# Designing a nanobody against a Streptomyces RidA family protein

Target, a RidA family protein from Streptomyces: MTAEVRKVVTGAPWEDQFGYSRAVRLPNGLVLVSGCTSVVGGQIAGGGPYEQAMNSFNVAFGALKQLDMGPEHVVRTRMYITHARDVDEVGRAHKELFDSVRPAASMIIVSGFVDPSLVVEVEVEAFRGDAA

Starting nanobody, numbered sequentially along the chain: QVQLVESGGGLVQTGDSLRLSCAASGRTFRIYGMGWFRQAPGKERELVAAITPGGDSAYYADFAKGRFTISRDNAKNMLYLRMSSLKPEDTAVYYCAAIYDLDSANIEENVEYWGQGTQVTVSS

In silico complex, binder last:
Amino acid sequence: MTAEVRKVVTGAPWEDQFGYSRAVRLPNGLVLVSGCTSVVGGQIAGGGPYEQAMNSFNVAFGALKQLDMGPEHVVRTRMYITHARDVDEVGRAHKELFDSVRPAASMIIVSGFVDPSLVVEVEVEAFRGDAA
Amino acid sequence: QVQLVESGGGLVQTGDSLRLSCAASGRTFRIYGMGWFRQAPGKERELVAAITPGGDSAYYADFAKGRFTISRDNAKNMLYLRMSSLKPEDTAVYYCAAIYDLDSANIEENVEYWGQGTQVTVSS
């Protein structure tokens, strides 16, 4: 109960405004990463769904790195997309990143994101036990 | 698990152009944002330019804007830096870097892999 939770805070305005962290690591080695989108330096990066997925997962991997984790520790992904026709492009990005890891995964169609030019948001969960 | 090998450095004169290359091997290149850093003698290493995993967006240090162009070829696993209008103050070892998350205030902390560096020397 008093176990330490490590947090990643990026300084993004919404973290302070809405009271959330980029990622948290529980004492048991579970990491939860908040939804990531293709935003770099306050600007949307990438063009289509493939590029946005790749950029979004790259943001998540940065958070994992700060918590002593990498893509190899990902056990769960969720991919939120705004258009059903984008499944194949986002799925291709996921396979390129995770084919050697094969996490539990969901692809979910949603009505939209905060910025309408975003077409992909991703979440990851990762696990790395404390004991060797 | 990723090796980055820079090439294309050398001795050039003020005003010359030079293209640096970085060949990546091992893990899938497109998983990473990529960047070029440089370190002059007696100075701290600094970001020159960075580019997103898909190559869609590029970012430059102030000294590089208008003179340097970063690009990548994901099919060939190559990263490039075209440098034009070179000045003596551009003299440095240039490093290729594979990066998670380009949005960090200290992007260097997110570098996962570094190359060995290639020397660029610009004479007056």

All structures and changes in binding described here are computational predictions, not experimental observations.

## Candidate 1

Q: What does the mutation E112Q, in the nanobody's CDR3, do to the starting design?

A: The candidate is expected to bind about as well as before. E112 forms a salt bridge with target K65, whereas the neutral Q112 simply rests against that lysine. Nanobody D56 also gains a hydrogen bond to target N55. The charge pair appears dispensable here, and the starting design remains the running best.

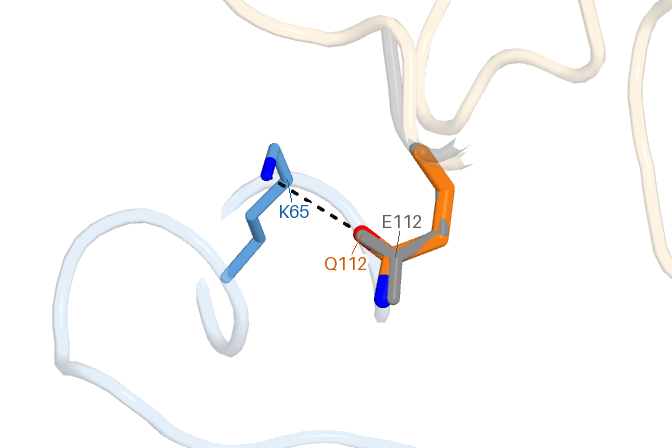
E112Q beside target K65, with the old side chain in gray, the new one in orange and target residues in blue. Throughout, dashed lines are the polar contacts of just the one model drawn; only those that persist from model to model count as bonds in the text.

## Candidate 2

Q: How does G54K, in CDR2, compare with the running best?

A: It is far less likely to bind, by the model, and is dropped. G54 has no steady contact with the target, and the lysine variant cannot be placed reliably. The loop may need glycine's small size or backbone freedom, though no contacts are available to confirm this.

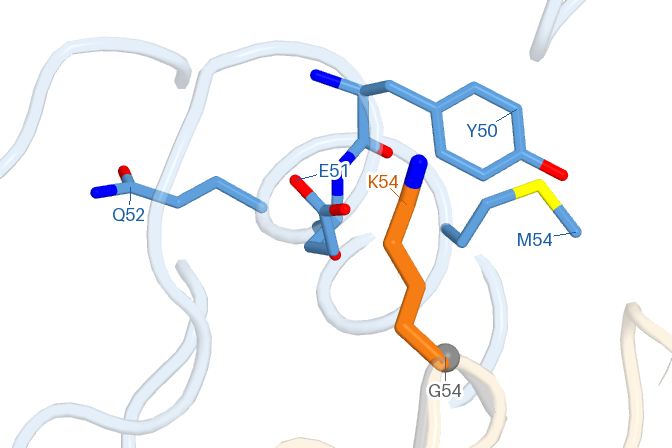
G54K laid onto the earlier design's pose, with target Y50, E51, Q52 and M54.

## Candidate 3

Q: What follows from Y100D in CDR3?

A: A much weaker binder is expected, so tyrosine stays. The Y100 ring lies against target F61, K65 and P71, while the aspartate variant has no dependable pose. A short, charged side chain probably cannot cover this largely nonpolar patch, even with a lysine nearby.

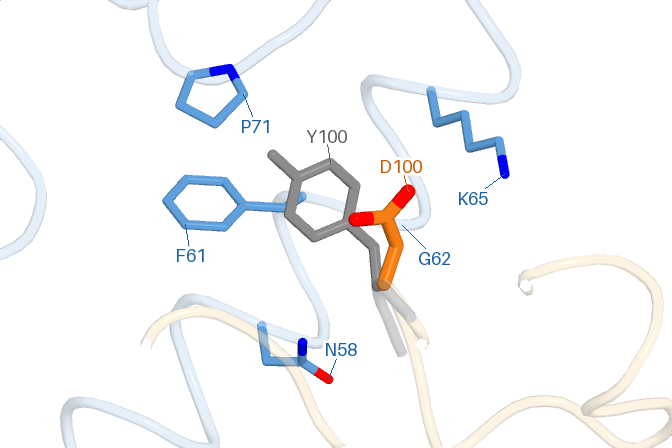
Y100D with target N58, F61, G62, K65 and P71.

## Candidate 4

Q: And what about Y100W at the same position?

A: This candidate is expected to be a stronger binder and becomes the running best. Tryptophan keeps the contacts with target F61 and P71 and trades K65 for N58. Nanobody I31 and P53 now touch target M54, and D56 hydrogen-bonds to target N55, although I99 loses its backbone bond to target N58. An aromatic ring seems to suit the patch, and the shifts around it may contribute too.

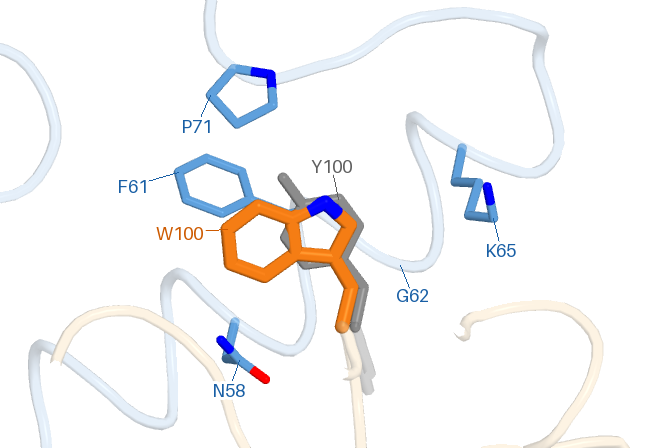
Y100W with target N58, F61, G62, K65 and P71.

## Candidate 5

Q: Next door in CDR3, what is the effect of D101G?

A: The model makes it more likely to bind, and it joins W100 in the running best. Glycine gives up aspartate's contact with target V59 but keeps the backbone hydrogen bonds to target N58. Nanobody I99 and L102 gain backbone bonds to that asparagine, and L102 pairs with the backbone of target G41. Meanwhile, nanobody I31 loses its bond to N58, and D103 loses its bonds to target G41 and G42. Removing the side chain plausibly lets CDR3 settle closer to the target helix.

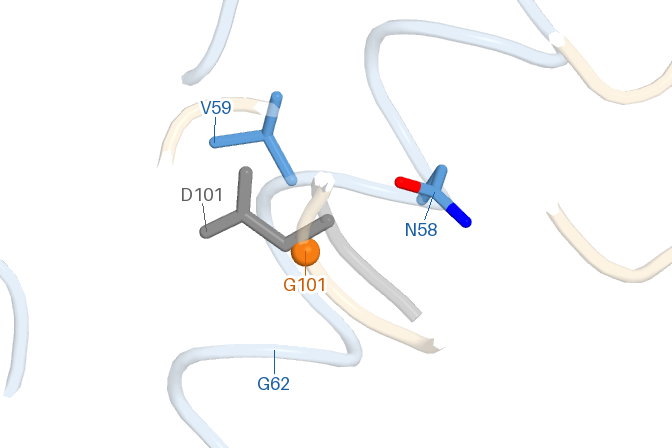
D101G with target N58, V59 and G62.

## Candidate 6

Q: How does the design respond to S57R in CDR2?

A: Predicted binding is essentially unchanged, and serine is kept. S57 only grazes target A45 and G46. The longer arginine lies against target V40 and A45, but nanobody L102 loses its own contact with V40, so the gain and loss may cancel.

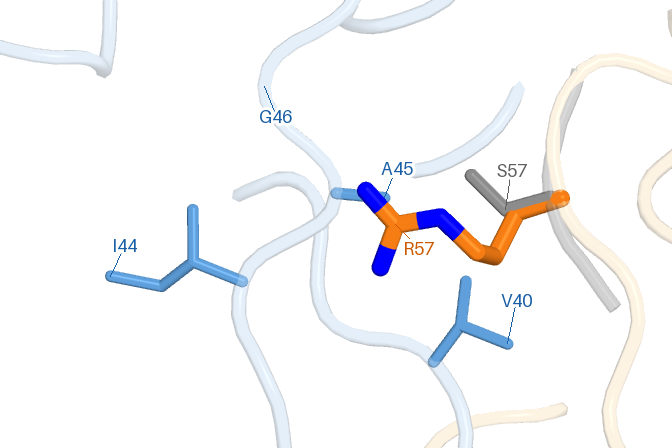
S57R with target V40, I44, A45 and G46.

## Candidate 7

Q: What comes of S57N+I99V+G101A, spanning CDR2 and CDR3?

A: The combination is expected to be a far weaker binder and is set aside. N57 touches target A45 and hydrogen-bonds to the backbone of target G46. However, V99 and A101 lose the backbone bonds their predecessors make to target N58, as does nanobody L102, and A101 sits against target V59 instead. Nanobody I31 regains its bond to N58. The disrupted CDR3 bonding is a likely cause, but no single mutation can be blamed from this candidate.

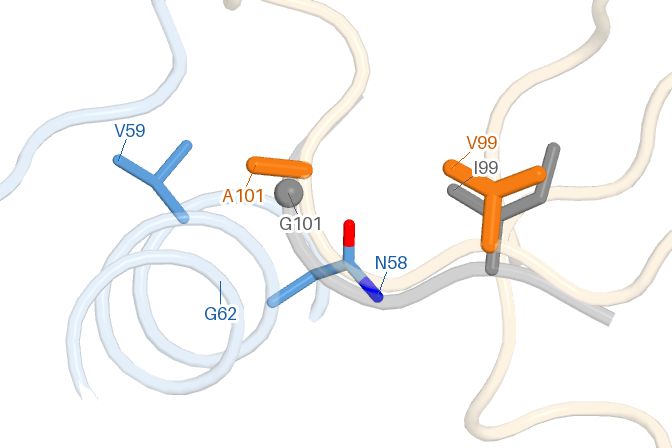
G101A and I99V with target N58, V59 and G62.

## Candidate 8

Q: Does G33A, in CDR1, change the prediction?

A: It is about as likely to bind, by the model, and is not carried forward. Both glycine and alanine only brush target N58. Nanobody T52 loses contact with target V40, and L102 loses its backbone bond to N58. Losing that bond alone therefore need not be costly.

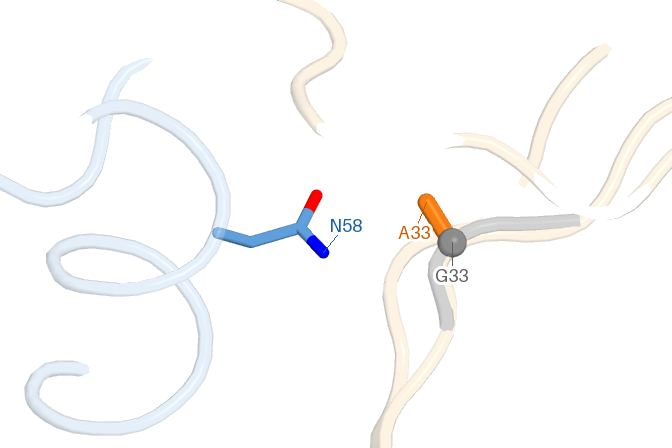
G33A beside target N58.

## Candidate 9

Q: What happens with D56N in CDR2?

A: The expected binding strength holds steady, so the running best stands. D56 lies against target E51 and hydrogen-bonds to target N55. Asparagine stays against E51 but bonds to the backbone of target G46 instead. Removing a negative charge beside a glutamate might seem useful, yet it brings no clear benefit here.

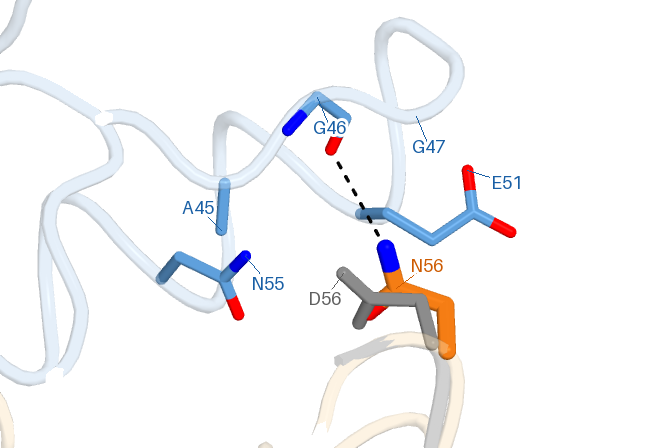
D56N with target A45, G46, G47, E51 and N55.

## Candidate 10

Q: How does P53R+I99T+E112A, in CDR2 and CDR3, fare?

A: By the model it is much less likely to bind, and none of the mutations is kept. In the running best, P53 rests on target M54, the I99 backbone bonds to target N58, and E112 pairs with target K65. The variant has no trustworthy pose, so contacts cannot show which change matters most.

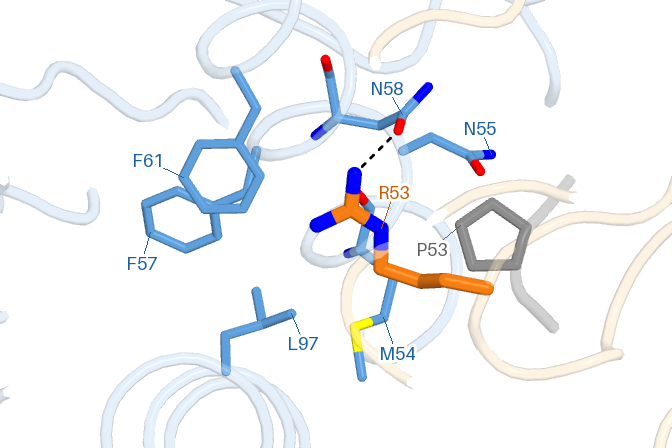
P53R with target M54, N55, F57, N58, F61 and L97.

## Candidate 11

Q: What does P53L do on its own in CDR2?

A: The result is expected to be a much weaker binder, and proline stays. Leucine preserves the contact with target M54 and adds target N58, so the contacts do not explain the drop. Proline's compact ring restricts the backbone and may hold CDR2 in a shape that leucine cannot maintain.

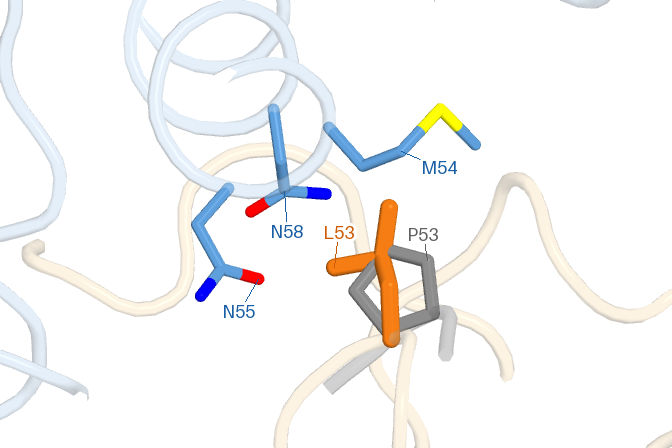
P53L with target M54, N55 and N58.

## Candidate 12

Q: One position earlier, what is the outcome of T52Y?

A: It is less likely to bind, according to the model, and is discarded. Tyrosine touches target V40 and N55, as threonine does, and also reaches target N58. But nanobody L102 loses its contact with target V40 and its backbone pairing with G41, while D103 leaves target V39. The bulky ring appears to crowd CDR3 away from this target loop.

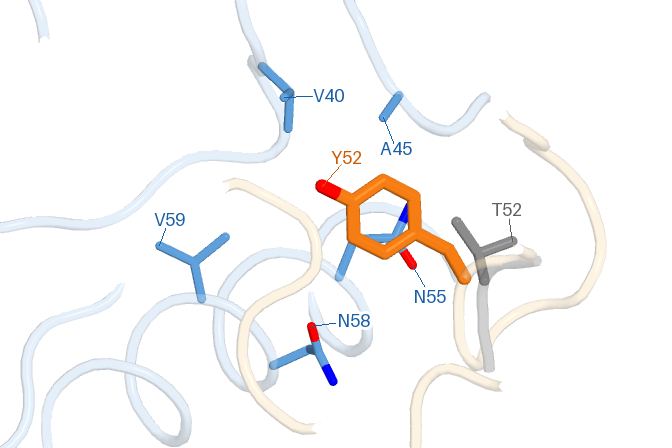
T52Y with target V40, A45, N55, N58 and V59.

## Candidate 13

Q: Where does G101S, in CDR3, leave the design?

A: The model expects a far weaker binder, so glycine remains. Serine touches target V59, and the backbone bonds from nanobody positions 99, 101 and 102 to target N58 disappear. New backbone bonds from I31 to target N58 and from V111 to target K65 evidently do not compensate. This resembles Candidate 7 and suggests that a change at 101 could alone account for that result.

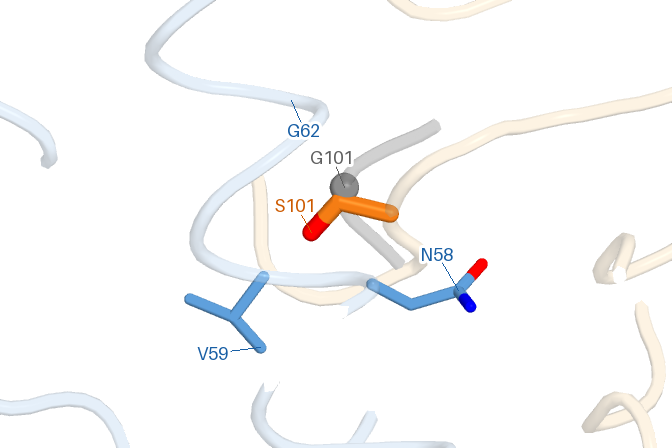
G101S with target N58, V59 and G62.

## Candidate 14

Q: What is the effect of R30K+T52G+W100Y, one mutation in each CDR?

A: The candidate is expected to be a stronger binder, and all three mutations enter the running best. K30 keeps the salt bridge to target E96 and also lies against it. G52 gives up threonine's contact with target V40 and only skims N55, while Y100 covers target F61 and P71 as tryptophan does.

Elsewhere, nanobody I31 gains contacts with target F61 and P71, and D56 exchanges its hydrogen bond to target N55 for a backbone bond to E51. Extra room at 52 may help the loops settle, but the gain belongs to the combination and does not show that tyrosine beats tryptophan.

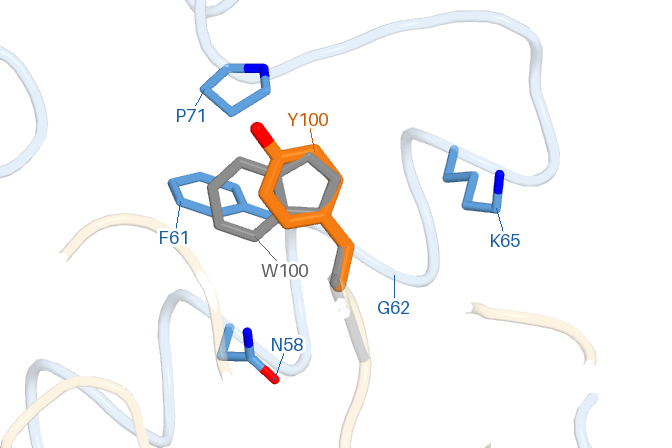
W100Y with target N58, F61, G62, K65 and P71.

## Candidate 15

Q: What if K30R restores the original residue in CDR1?

A: Its likelihood of binding is about level, by the model, and lysine is retained. Arginine keeps the salt bridge to target E96 and adds contact with target M54, while nanobody I31 loses target F61 and P71. Either positive side chain seems to serve, so the previous gain probably owes little to R30K.

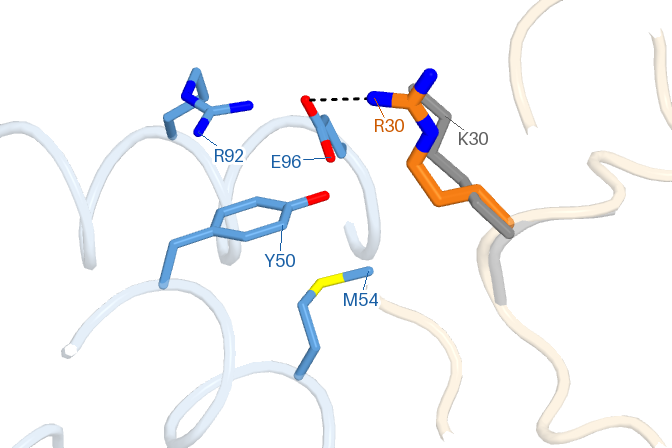
K30R with target Y50, M54, R92 and E96.

## Candidate 16

Q: How does P53N, in CDR2, measure up?

A: It is expected to be a weaker binder and is not adopted. Asparagine touches target M54 and N58, as proline now does, and even adds a hydrogen bond to N58. As with leucine, the contacts do not account for the loss, which again points to a role for proline in shaping the loop.

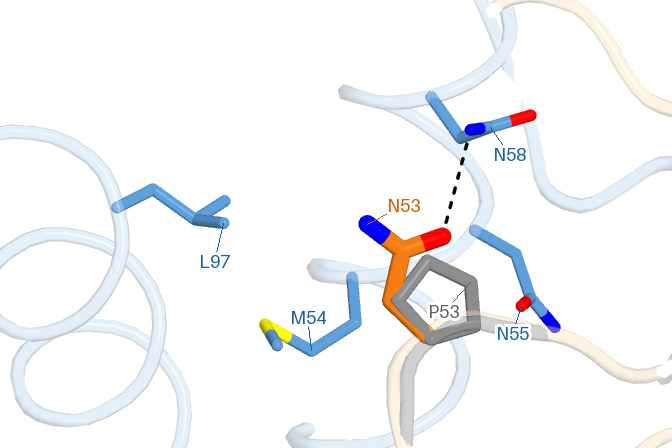
P53N with target M54, N55, N58 and L97.

## Candidate 17

Q: What difference does Y59F make in CDR2?

A: The model expects a binder of similar strength, and tyrosine stays. Either ring rests on target G41, and nanobody S57 picks up a contact with target V40. The tyrosine hydroxyl seems to contribute little.

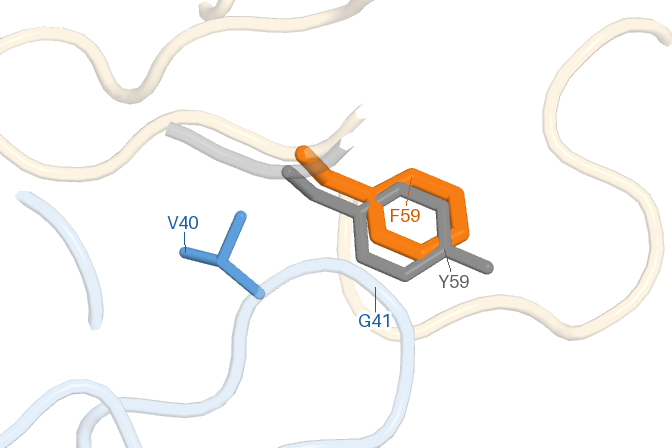
Y59F with target V40 and G41.

## Candidate 18

Q: What does the model make of G101Q in CDR3?

A: It is far less likely to bind, by the model, and is not kept. Glutamine hydrogen-bonds to the backbone of target V59 and touches G62, but nanobody positions 99 and 101 lose their backbone bonds to target N58. Nanobody I31 and Y100 bond to N58 instead, and Y100 shifts from target F61 and P71 toward G62. Size alone cannot explain the pattern at 101, since the original aspartate keeps its own backbone bonds. Still, glycine seems to accommodate the CDR3 arrangement best.

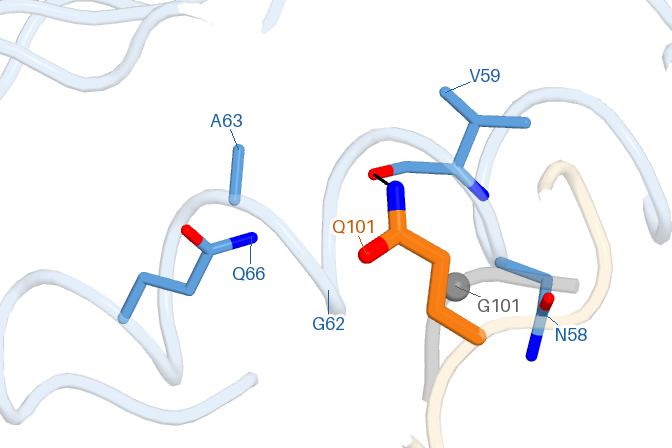
G101Q with target N58, V59, G62, A63 and Q66.

## The resulting design

The best design overall is Candidate 14, which differs from the start by R30K+T52G+D101G, with position 100 back at tyrosine. It is expected to be a far stronger binder than the starting nanobody, and its interface is predicted with confidence.

Final sequence: QVQLVESGGGLVQTGDSLRLSCAASGRTFKIYGMGWFRQAPGKERELVAAIGPGGDSAYYADFAKGRFTISRDNAKNMLYLRMSSLKPEDTAVYYCAAIYGLDSANIEENVEYWGQGTQVTVSS

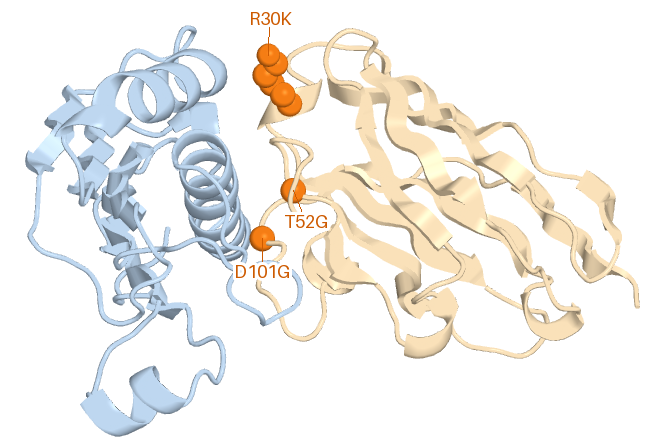
The final complex, with the target in pale blue, the nanobody in pale orange and side chains that differ from the start as orange spheres.

## What this target wants from a binder

The predictions favor a CDR3 whose backbone hydrogen-bonds to target N58 through positions 99, 101 and 102, with glycine at 101. They favor an aromatic residue at 100, tyrosine or tryptophan, over target F61 and P71, alongside nanobody I31. Nanobody L102 and D103 hold the target loop from V39 to G41.

In CDR2, the model prefers proline at 53, against target M54 and N58, and glycine at 54. Glycine at 52 belongs to the best combination but is untested alone. Lysine or arginine at nanobody position 30 pairs with target E96. There is more latitude at nanobody positions 33, 56, 57, 59 and 112, where the single mutations tried make little predicted difference.

The predictions argue against a bulky ring at 52, replacing P53, lysine at 54, aspartate at 100, and serine or glutamine at 101. On this surface, an added side-chain contact appears to be worth less than preserving the shape and backbone bonding of the nanobody's loops.